# Swapping residues in a nanobody against an archaeal PhoU domain

The target is a PhoU domain-containing protein from Candidatus Bathyarchaeota archaeon.

Target sequence: MSRIIDSGLEELSVTLHKMGELAYRIVLSAISECIQNRQAYNEVRKMADALVLMADNIEDKAFELIARFQPVASDLRTIKSYMKIAYDFVRFGRYALDN

Starting nanobody, numbered sequentially along the chain: QVKLEESGGGSVQTGGSLRLTCAASGRLDGVRYMGWFRQAPGKEREFVSGIRLSSGSTGYADSVKGRFTISRDNAKNTVDLQMNSLKPEDTAIYYCAAYSDVGALLRGGGEAYWGQGTQVTVSS

Computed backbone of the complex, before any changes:
């Protein structure tokens, strides 16, 4: 029998997977095409900006989940790990832009 | 240094309303959340409501959702808790808190700046 918090955790996990897929595309684009072209740079910047918005949404949802469900220590650690990974994906997008 | 001062506590009858105000002074550098915790006699301090300062997103404990509303006034650097439909089980000392780690929502843990507390008493 699934716990009520599990649907919220699944939503975070789904968003995080989408962030990972987007971050992967950003890195591949930066490596393959060399971000010297202004049009290619603008495309990568849009993807990096989307990562920032998704990470902000992750933090809002995490705050809601913790406030509502008062998760046990293991679930709290999972939620905090998801927030950290989301931040790492944002940093990957930023590094691609700086090249 | 952050200093937090609560006001608005008092005694009311069941079904009544109170509005708590938390005034923050000093620098809030690094603070990500502000909100309210409460502690009833013989119980551990528990989360009531909070607001994420960067987004304005709010969170509520299930026991108060729909009855309490948290709001922030950036110009006055205050966070208010409007408490409606009060019940005897809402009786507690209410503390304002300013914190950075989302884990502070649990068990009153984590590092936080705390106010001195204000008593709320709801009689039958």
């Amino acid at each position: 029998m699934s716990r009520i918090i599990d649907s919220g955790l699944e939503e975070l996990s789904v968003t995080l997977h989408k962030m990972g897929e987007l971050a992967y595309r950003i890195v591949l684009s930066a490596i393959s095409e060399c971000i010297q072209n202004r049009q290619a740079y603008n495309e990568v910047r849009k993807m990096a900006d989307a990562l920032v918005l998704m990470a902000d949404n992750i933090e809002d949802k995490a705050f809601e989940l913790i406030a509502r469900f008062q998760p046990v220590a293991s679930d709290l650690r999972t939620i905090k790990s998801y927030m950290k990974i989301a931040y790492d994906f944002v940093r990957f997008g930023r590094y691609a832009l700086d090249n | 240094q952050v200093k937090l001062e609560e006001s608005g506590g008092g005694s009311v009858q069941t079904g009544g309303s109170l509005r708590l105000t938390c005034a923050a002074s000093g620098r809030l550098d690094g603070v990500r959340y502000m909100g309210w915790f409460r502690q009833a006699p013989g119980k551990e301090r528990e989360f009531v409501s909070g607001i994420r300062l960067s987004s304005g997103s709010t969170g509520y404990a299930d026991s108060v959702k729909g009855r309490f509303t948290i709001s922030r006034d950036n110009a006055k650097n205050t966070v208010d808790l409007q408490m409606n439909s009060l019940k005897p089980e809402d009786t507690a000392i209410y503390y304002c808190a300013a914190y950075s780690d989302v884990g502070a929502l649990l068990r009153g843990g984590g590092e936080a700046y705390w106010g001195q507390g204000t008593q709320v008493t709801v009689s039958s």

All structures and binding effects described here are computed predictions, not measurements.

## Design 1

Problem: What does G50D, in CDR2, do to the starting nanobody?

Solution: It is predicted to weaken binding greatly. G50 only grazes the target's F63, and with aspartate no reliable complex emerges. A charged side chain probably fits poorly beside that aromatic ring. The starting nanobody remains the working design.

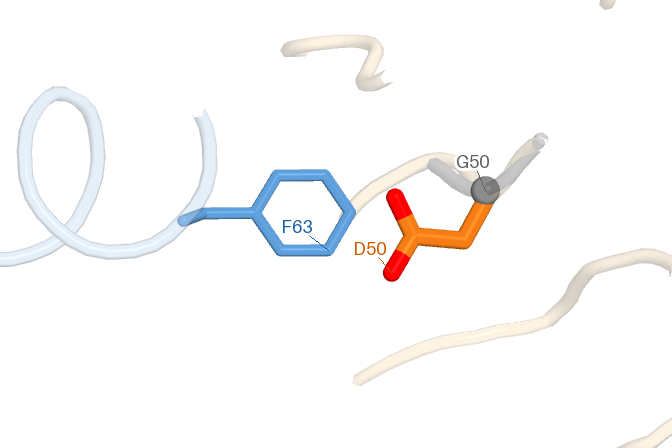
G50D overlaid on the earlier pose near the target's F63, with the old side chain gray, the new one orange and target residues blue. In every panel, a dashed line is a polar contact in that particular model; the description keeps to bonds found in a majority of the models.

## Design 2

Problem: How does the CDR3 pair D101T/L105K compare with the working design?

Solution: The pair is predicted to be very damaging and is dropped. D101 forms a salt bridge with the target's K80, while L105 rests against its F63, I66 and A67. The variant has no dependable binding geometry. Losing the bridge or placing lysine on a nonpolar patch could each be responsible.

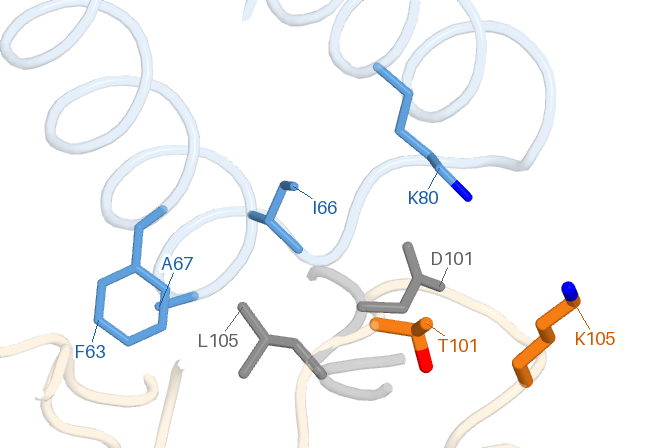
D101T/L105K overlaid on the earlier pose, with the target's F63, I66, A67 and K80.

## Design 3

Problem: What happens with L105I, in CDR3?

Solution: The variant is expected to be a stronger binder and becomes the working design. Like leucine, isoleucine lies against the target's F63, I66 and A67. It keeps the hydrophobic character and branches nearer the backbone, which may suit this surface, though the contacts alone do not explain the gain.

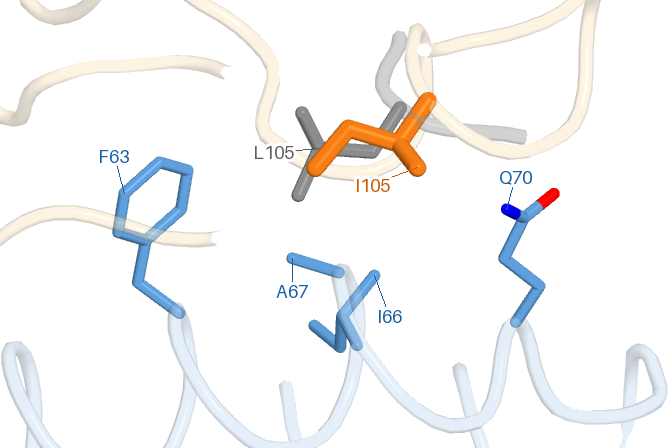
L105I with the target's F63, I66, A67 and Q70.

## Design 4

Problem: How does CDR2 respond to G50E/S57P?

Solution: The predicted effect is strongly negative, so neither swap is kept. G50 sits at the edge of the target's F63 and S57 leans on its D60, but the variant finds no convincing placement. Glutamate may be as unwelcome as aspartate at position 50, and proline could also distort the loop.

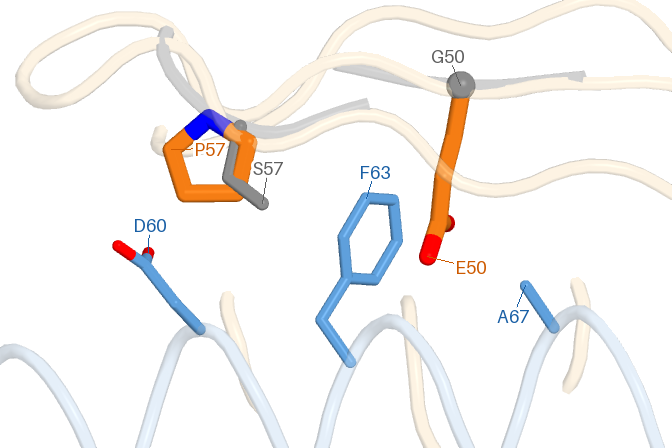
G50E/S57P overlaid on the earlier pose, with the target's D60, F63 and A67.

## Design 5

Problem: What follows from R32K/D101S, in CDR1 and CDR3?

Solution: This combination is predicted to be highly deleterious and is discarded. R32 pairs with the target's E59, and D101 with its K80. After the swaps, the complex cannot be modelled with confidence. Lysine keeps the charge but lacks arginine's reach, and serine cannot form a salt bridge, so either might matter.

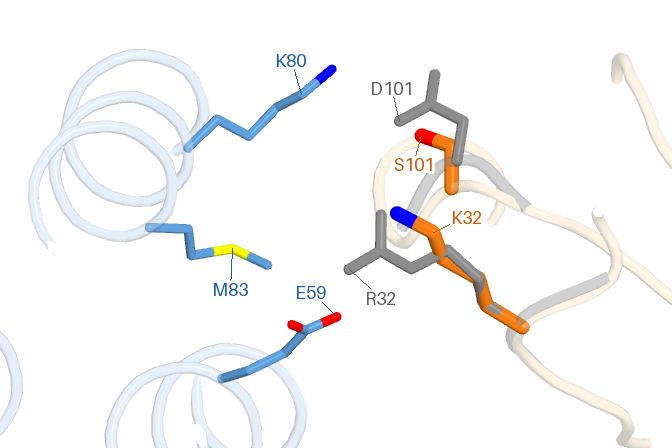
R32K/D101S overlaid on the earlier pose, with the target's E59, K80 and M83.

## Design 6

Problem: How does Y99H, in CDR3, affect the working design?

Solution: It is predicted to weaken binding, and tyrosine stays. Y99 brushes the target's F63, whereas histidine makes no lasting contact. Elsewhere, the binder's D62 loses its salt bridge to the target's R68, and I105 leaves the target's I66, although V102 and L106 gain packing. Tyrosine may help position its neighbours.

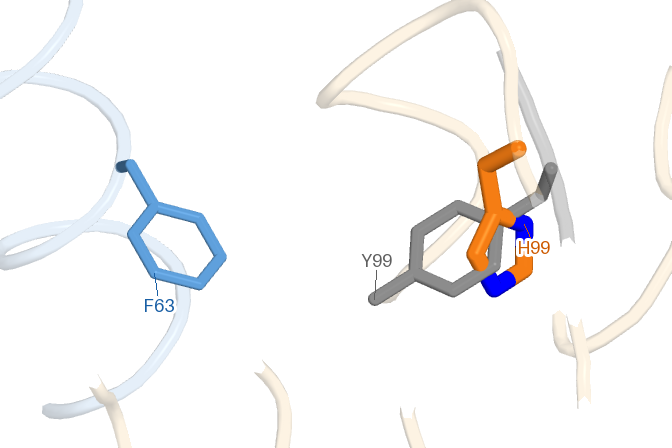
Y99H with the target's F63.

## Design 7

Problem: What is the effect of lengthening a CDR3 side chain with D101E?

Solution: The swap is predicted to be neutral, leaving the working design as it is. Glutamate preserves the salt bridge to the target's K80, presumably because the charge is unchanged. The binder's S57 gains a hydrogen bond to the target's E64, while Y33 loses one to the target's E59.

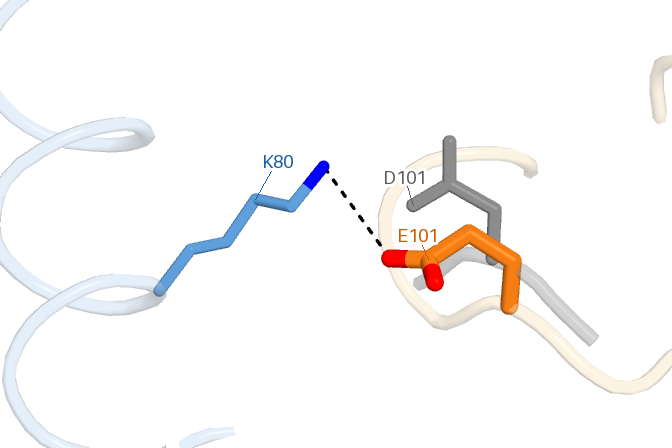
D101E with the target's K80.

## Design 8

Problem: How do the tyrosines of R32Y/I105Y fare in CDR1 and CDR3?

Solution: The variant is expected to be a much weaker binder and is set aside. Y32 makes no stable contact in place of arginine's salt bridge to the target's E59, and Y33 loses its hydrogen bond there. Y105 only skims the target's I66, giving up isoleucine's packing on F63, I66 and A67. Both the lost charge and the bulkier ring plausibly contribute.

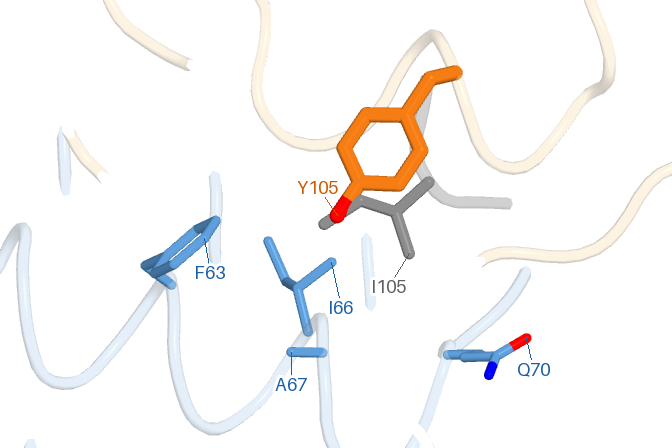
I105Y with the target's F63, I66, A67 and Q70.

## Design 9

Problem: What do the adjacent CDR3 swaps V102P/G103F do?

Solution: Together they are predicted to be advantageous, and both enter the working design. G103 hardly reaches the target's L76, but phenylalanine settles against its I66, L76, I79, K80 and M83. P102 touches the target's F63 and I66 more lightly than valine does. D101 loses its salt bridge, and I105 its packing on the target's F63. Covering a largely hydrophobic patch probably outweighs these losses, though proline's share cannot be separated.

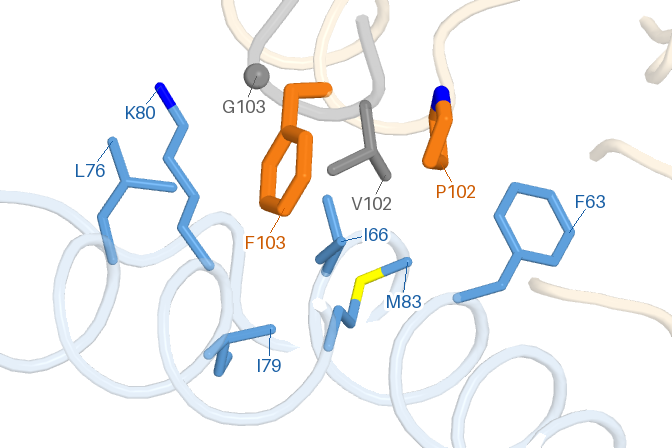
V102P/G103F with the target's F63, I66, L76, I79, K80 and M83.

## Design 10

Problem: What comes of R52L/Y99L, in CDR2 and CDR3?

Solution: The predicted effect is negative, and neither swap carries forward. R52 forms salt bridges with the target's D56, E59 and D60 and hydrogen-bonds to the D56 backbone. Leucine merely rests against E59 and D60, and L99 loses tyrosine's light touch on the target's F63. Despite added packing from P102 and I105, losing the charge pairing is probably costly, and Y99L may contribute.

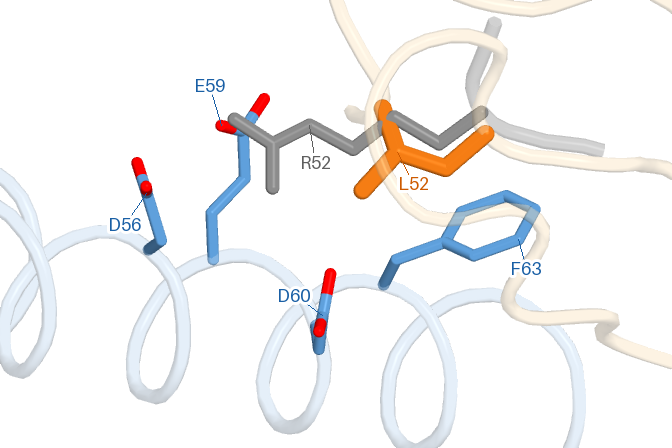
R52L with the target's D56, E59, D60 and F63.

## Design 11

Problem: What results from Y33E/F103E, in CDR1 and CDR3?

Solution: The swaps are predicted to weaken binding severely and are dropped. Y33 hydrogen-bonds to the target's E59 and lies against its F63, while F103 covers the patch around its L76 and I79. No credible complex remains. One glutamate would plausibly repel the target's E59, and the other would put charge on a mostly nonpolar surface.

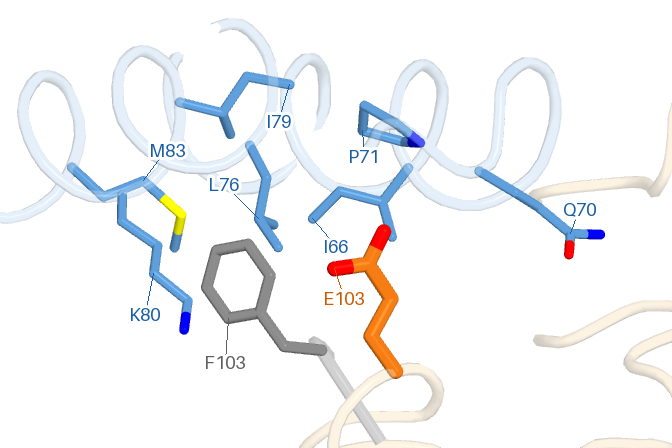
F103E overlaid on the earlier pose, with the target's I66, L76, I79, K80 and M83.

## Design 12

Problem: How does Y33V/G50Q, in CDR1 and CDR2, compare with the working design?

Solution: It is predicted to be very damaging and is not kept. V33 and Q50 both contact the target's F63, but valine cannot supply tyrosine's hydrogen bond to its E59. The binder's R52 loses its hydrogen bond to the target's D56 backbone, and S57 replaces S55 in bonding to the target's D60. Glutamine may crowd the space glycine leaves open, so extra packing around the target's F63 need not help.

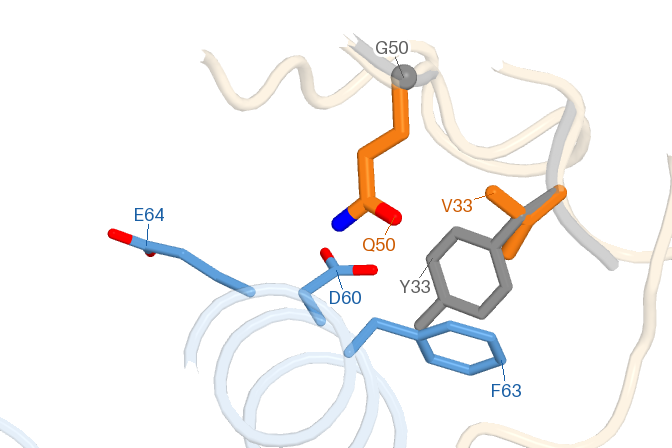
Y33V/G50Q with the target's D60, F63 and E64, the old binder overlaid on the new pose.

## Design 13

Problem: What does R52E/G59D do in CDR2?

Solution: The pair is predicted to be strongly deleterious, and the working design stands. R52 engages the target's acidic D56, E59 and D60, while the binder's G59 lightly touches the target's F63 and A67. The variant has no trustworthy placement. Charge repulsion at position 52 is a likely cause, although aspartate beside a nonpolar patch could also hurt.

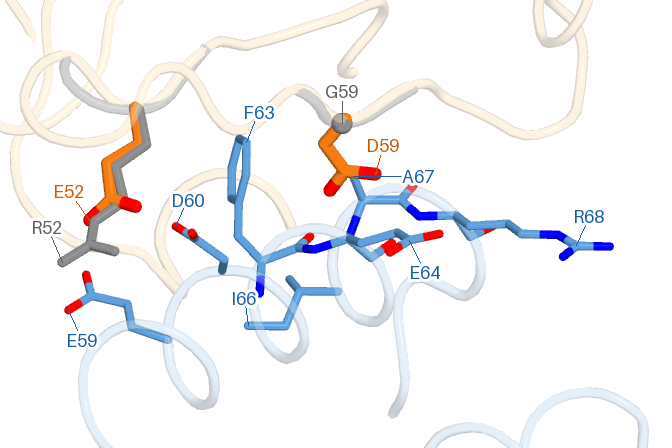
R52E/G59D overlaid on the earlier pose, with the target's E59, D60, F63, E64 and A67.

## Design 14

Problem: What is the effect of the single CDR2 swap R52H?

Solution: A far weaker binder is expected, so arginine stays. Without its salt bridges to the target's D56, E59 and D60, no reliable complex forms in the prediction. Histidine is shorter and mostly uncharged at neutral pH. Together with the leucine and glutamate variants, this isolated swap suggests that the site needs a long, positive side chain.

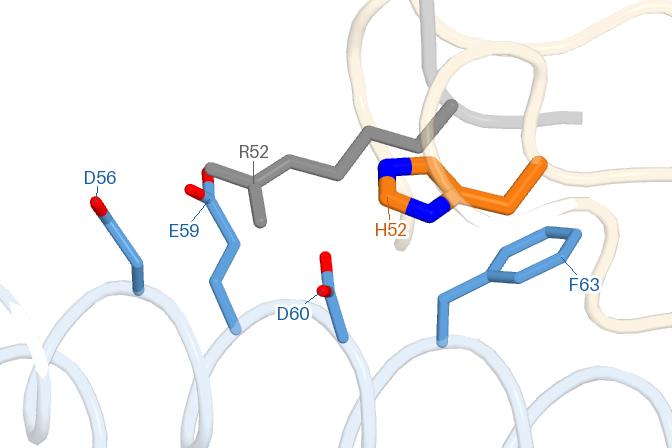
R52H with the target's D56, E59, D60 and F63.

## Design 15

Problem: How does I51T/D101S, in CDR2 and CDR3, change the working design?

Solution: The pair is predicted to be beneficial, and both swaps are kept. Position 51 only grazes the target's F63 before and after, and position 101 has no persistent contact either way. However, P102 and I105 gain packing on the target's F63, and the I105 backbone gains a hydrogen bond to its Q70. The benefit seems indirect and cannot be assigned to either swap. Unlike in design 5, D101 has no salt bridge left to lose, which may make it easier to replace.

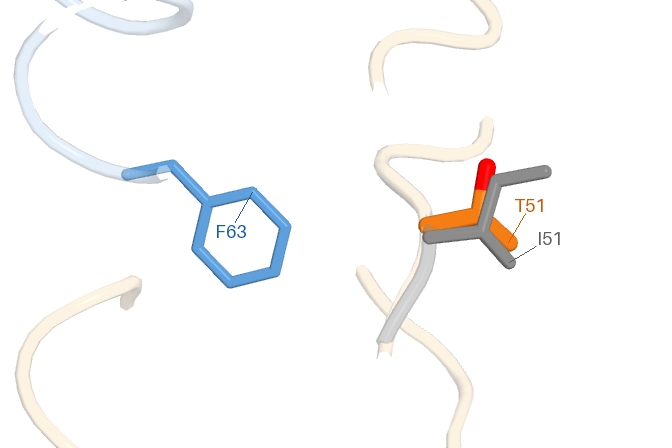
I51T with the target's F63.

## Design 16

Problem: What happens with S55K/G59S, in CDR2?

Solution: The predicted effect is strongly negative, so both swaps are left out. S55 hydrogen-bonds to the target's D60, whereas lysine forms salt bridges with its D56 and D60 and a hydrogen bond to its N57. The binder's S59 presses on the target's F63, which glycine only brushes. These apparently favorable contacts do not explain the loss.

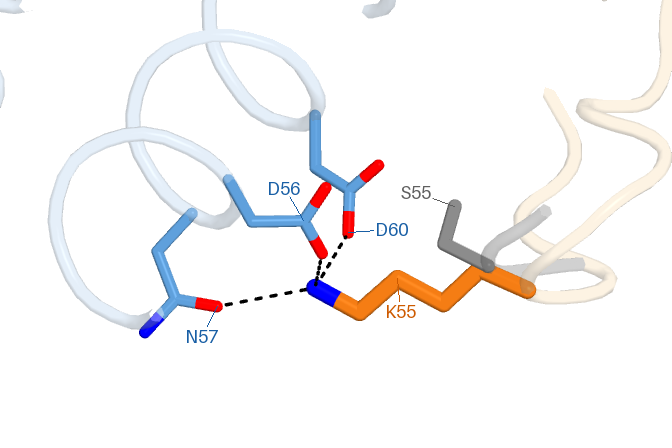
S55K with the target's D56, N57 and D60.

## The resulting nanobody

The best design overall carries I51T/D101S/V102P/G103F/L105I. It is expected to be a much stronger binder than the starting nanobody, with moderate confidence in its modelled interface.

Final sequence: QVKLEESGGGSVQTGGSLRLTCAASGRLDGVRYMGWFRQAPGKEREFVSGTRLSSGSTGYADSVKGRFTISRDNAKNTVDLQMNSLKPEDTAIYYCAAYSSPFAILRGGGEAYWGQGTQVTVSS

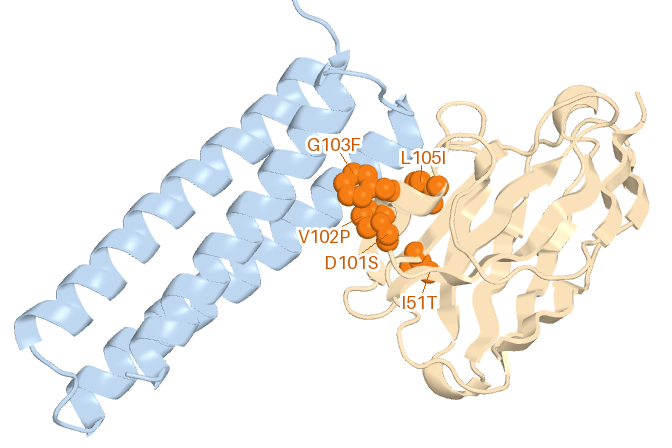
The whole final complex, with the target pale blue, the binder pale orange and side chains that differ from the start as orange spheres.

## What this target wants

The predictions favor positive charge and hydrogen-bond donors opposite the target's acidic helical patch of D56, E59 and D60. The binder's R52 has the clearest support, with R32, Y33 and S55 adding contacts. In the framework, D62 pairs with the target's R68, and F47 rests on its A67.

Across the target's F63, I66, A67, L76, I79 and M83, the predictions favor nonpolar CDR3 side chains: an aromatic ring at 103 alongside proline at 102, a branched isoleucine at 105, and the retained L106. The backbones of I105 and R107 hydrogen-bond to the target's Q70. With this packing present, a salt bridge from position 101 appears dispensable.

The predictions disfavor replacing the binder's R52, G50 or Y99. More tentatively, because these swaps come in pairs, they disfavor charge at 33, 103 or 105, tyrosine at 32 or 105, and enlarging the binder's G59. Additional contacts alone do not guarantee stronger predicted binding.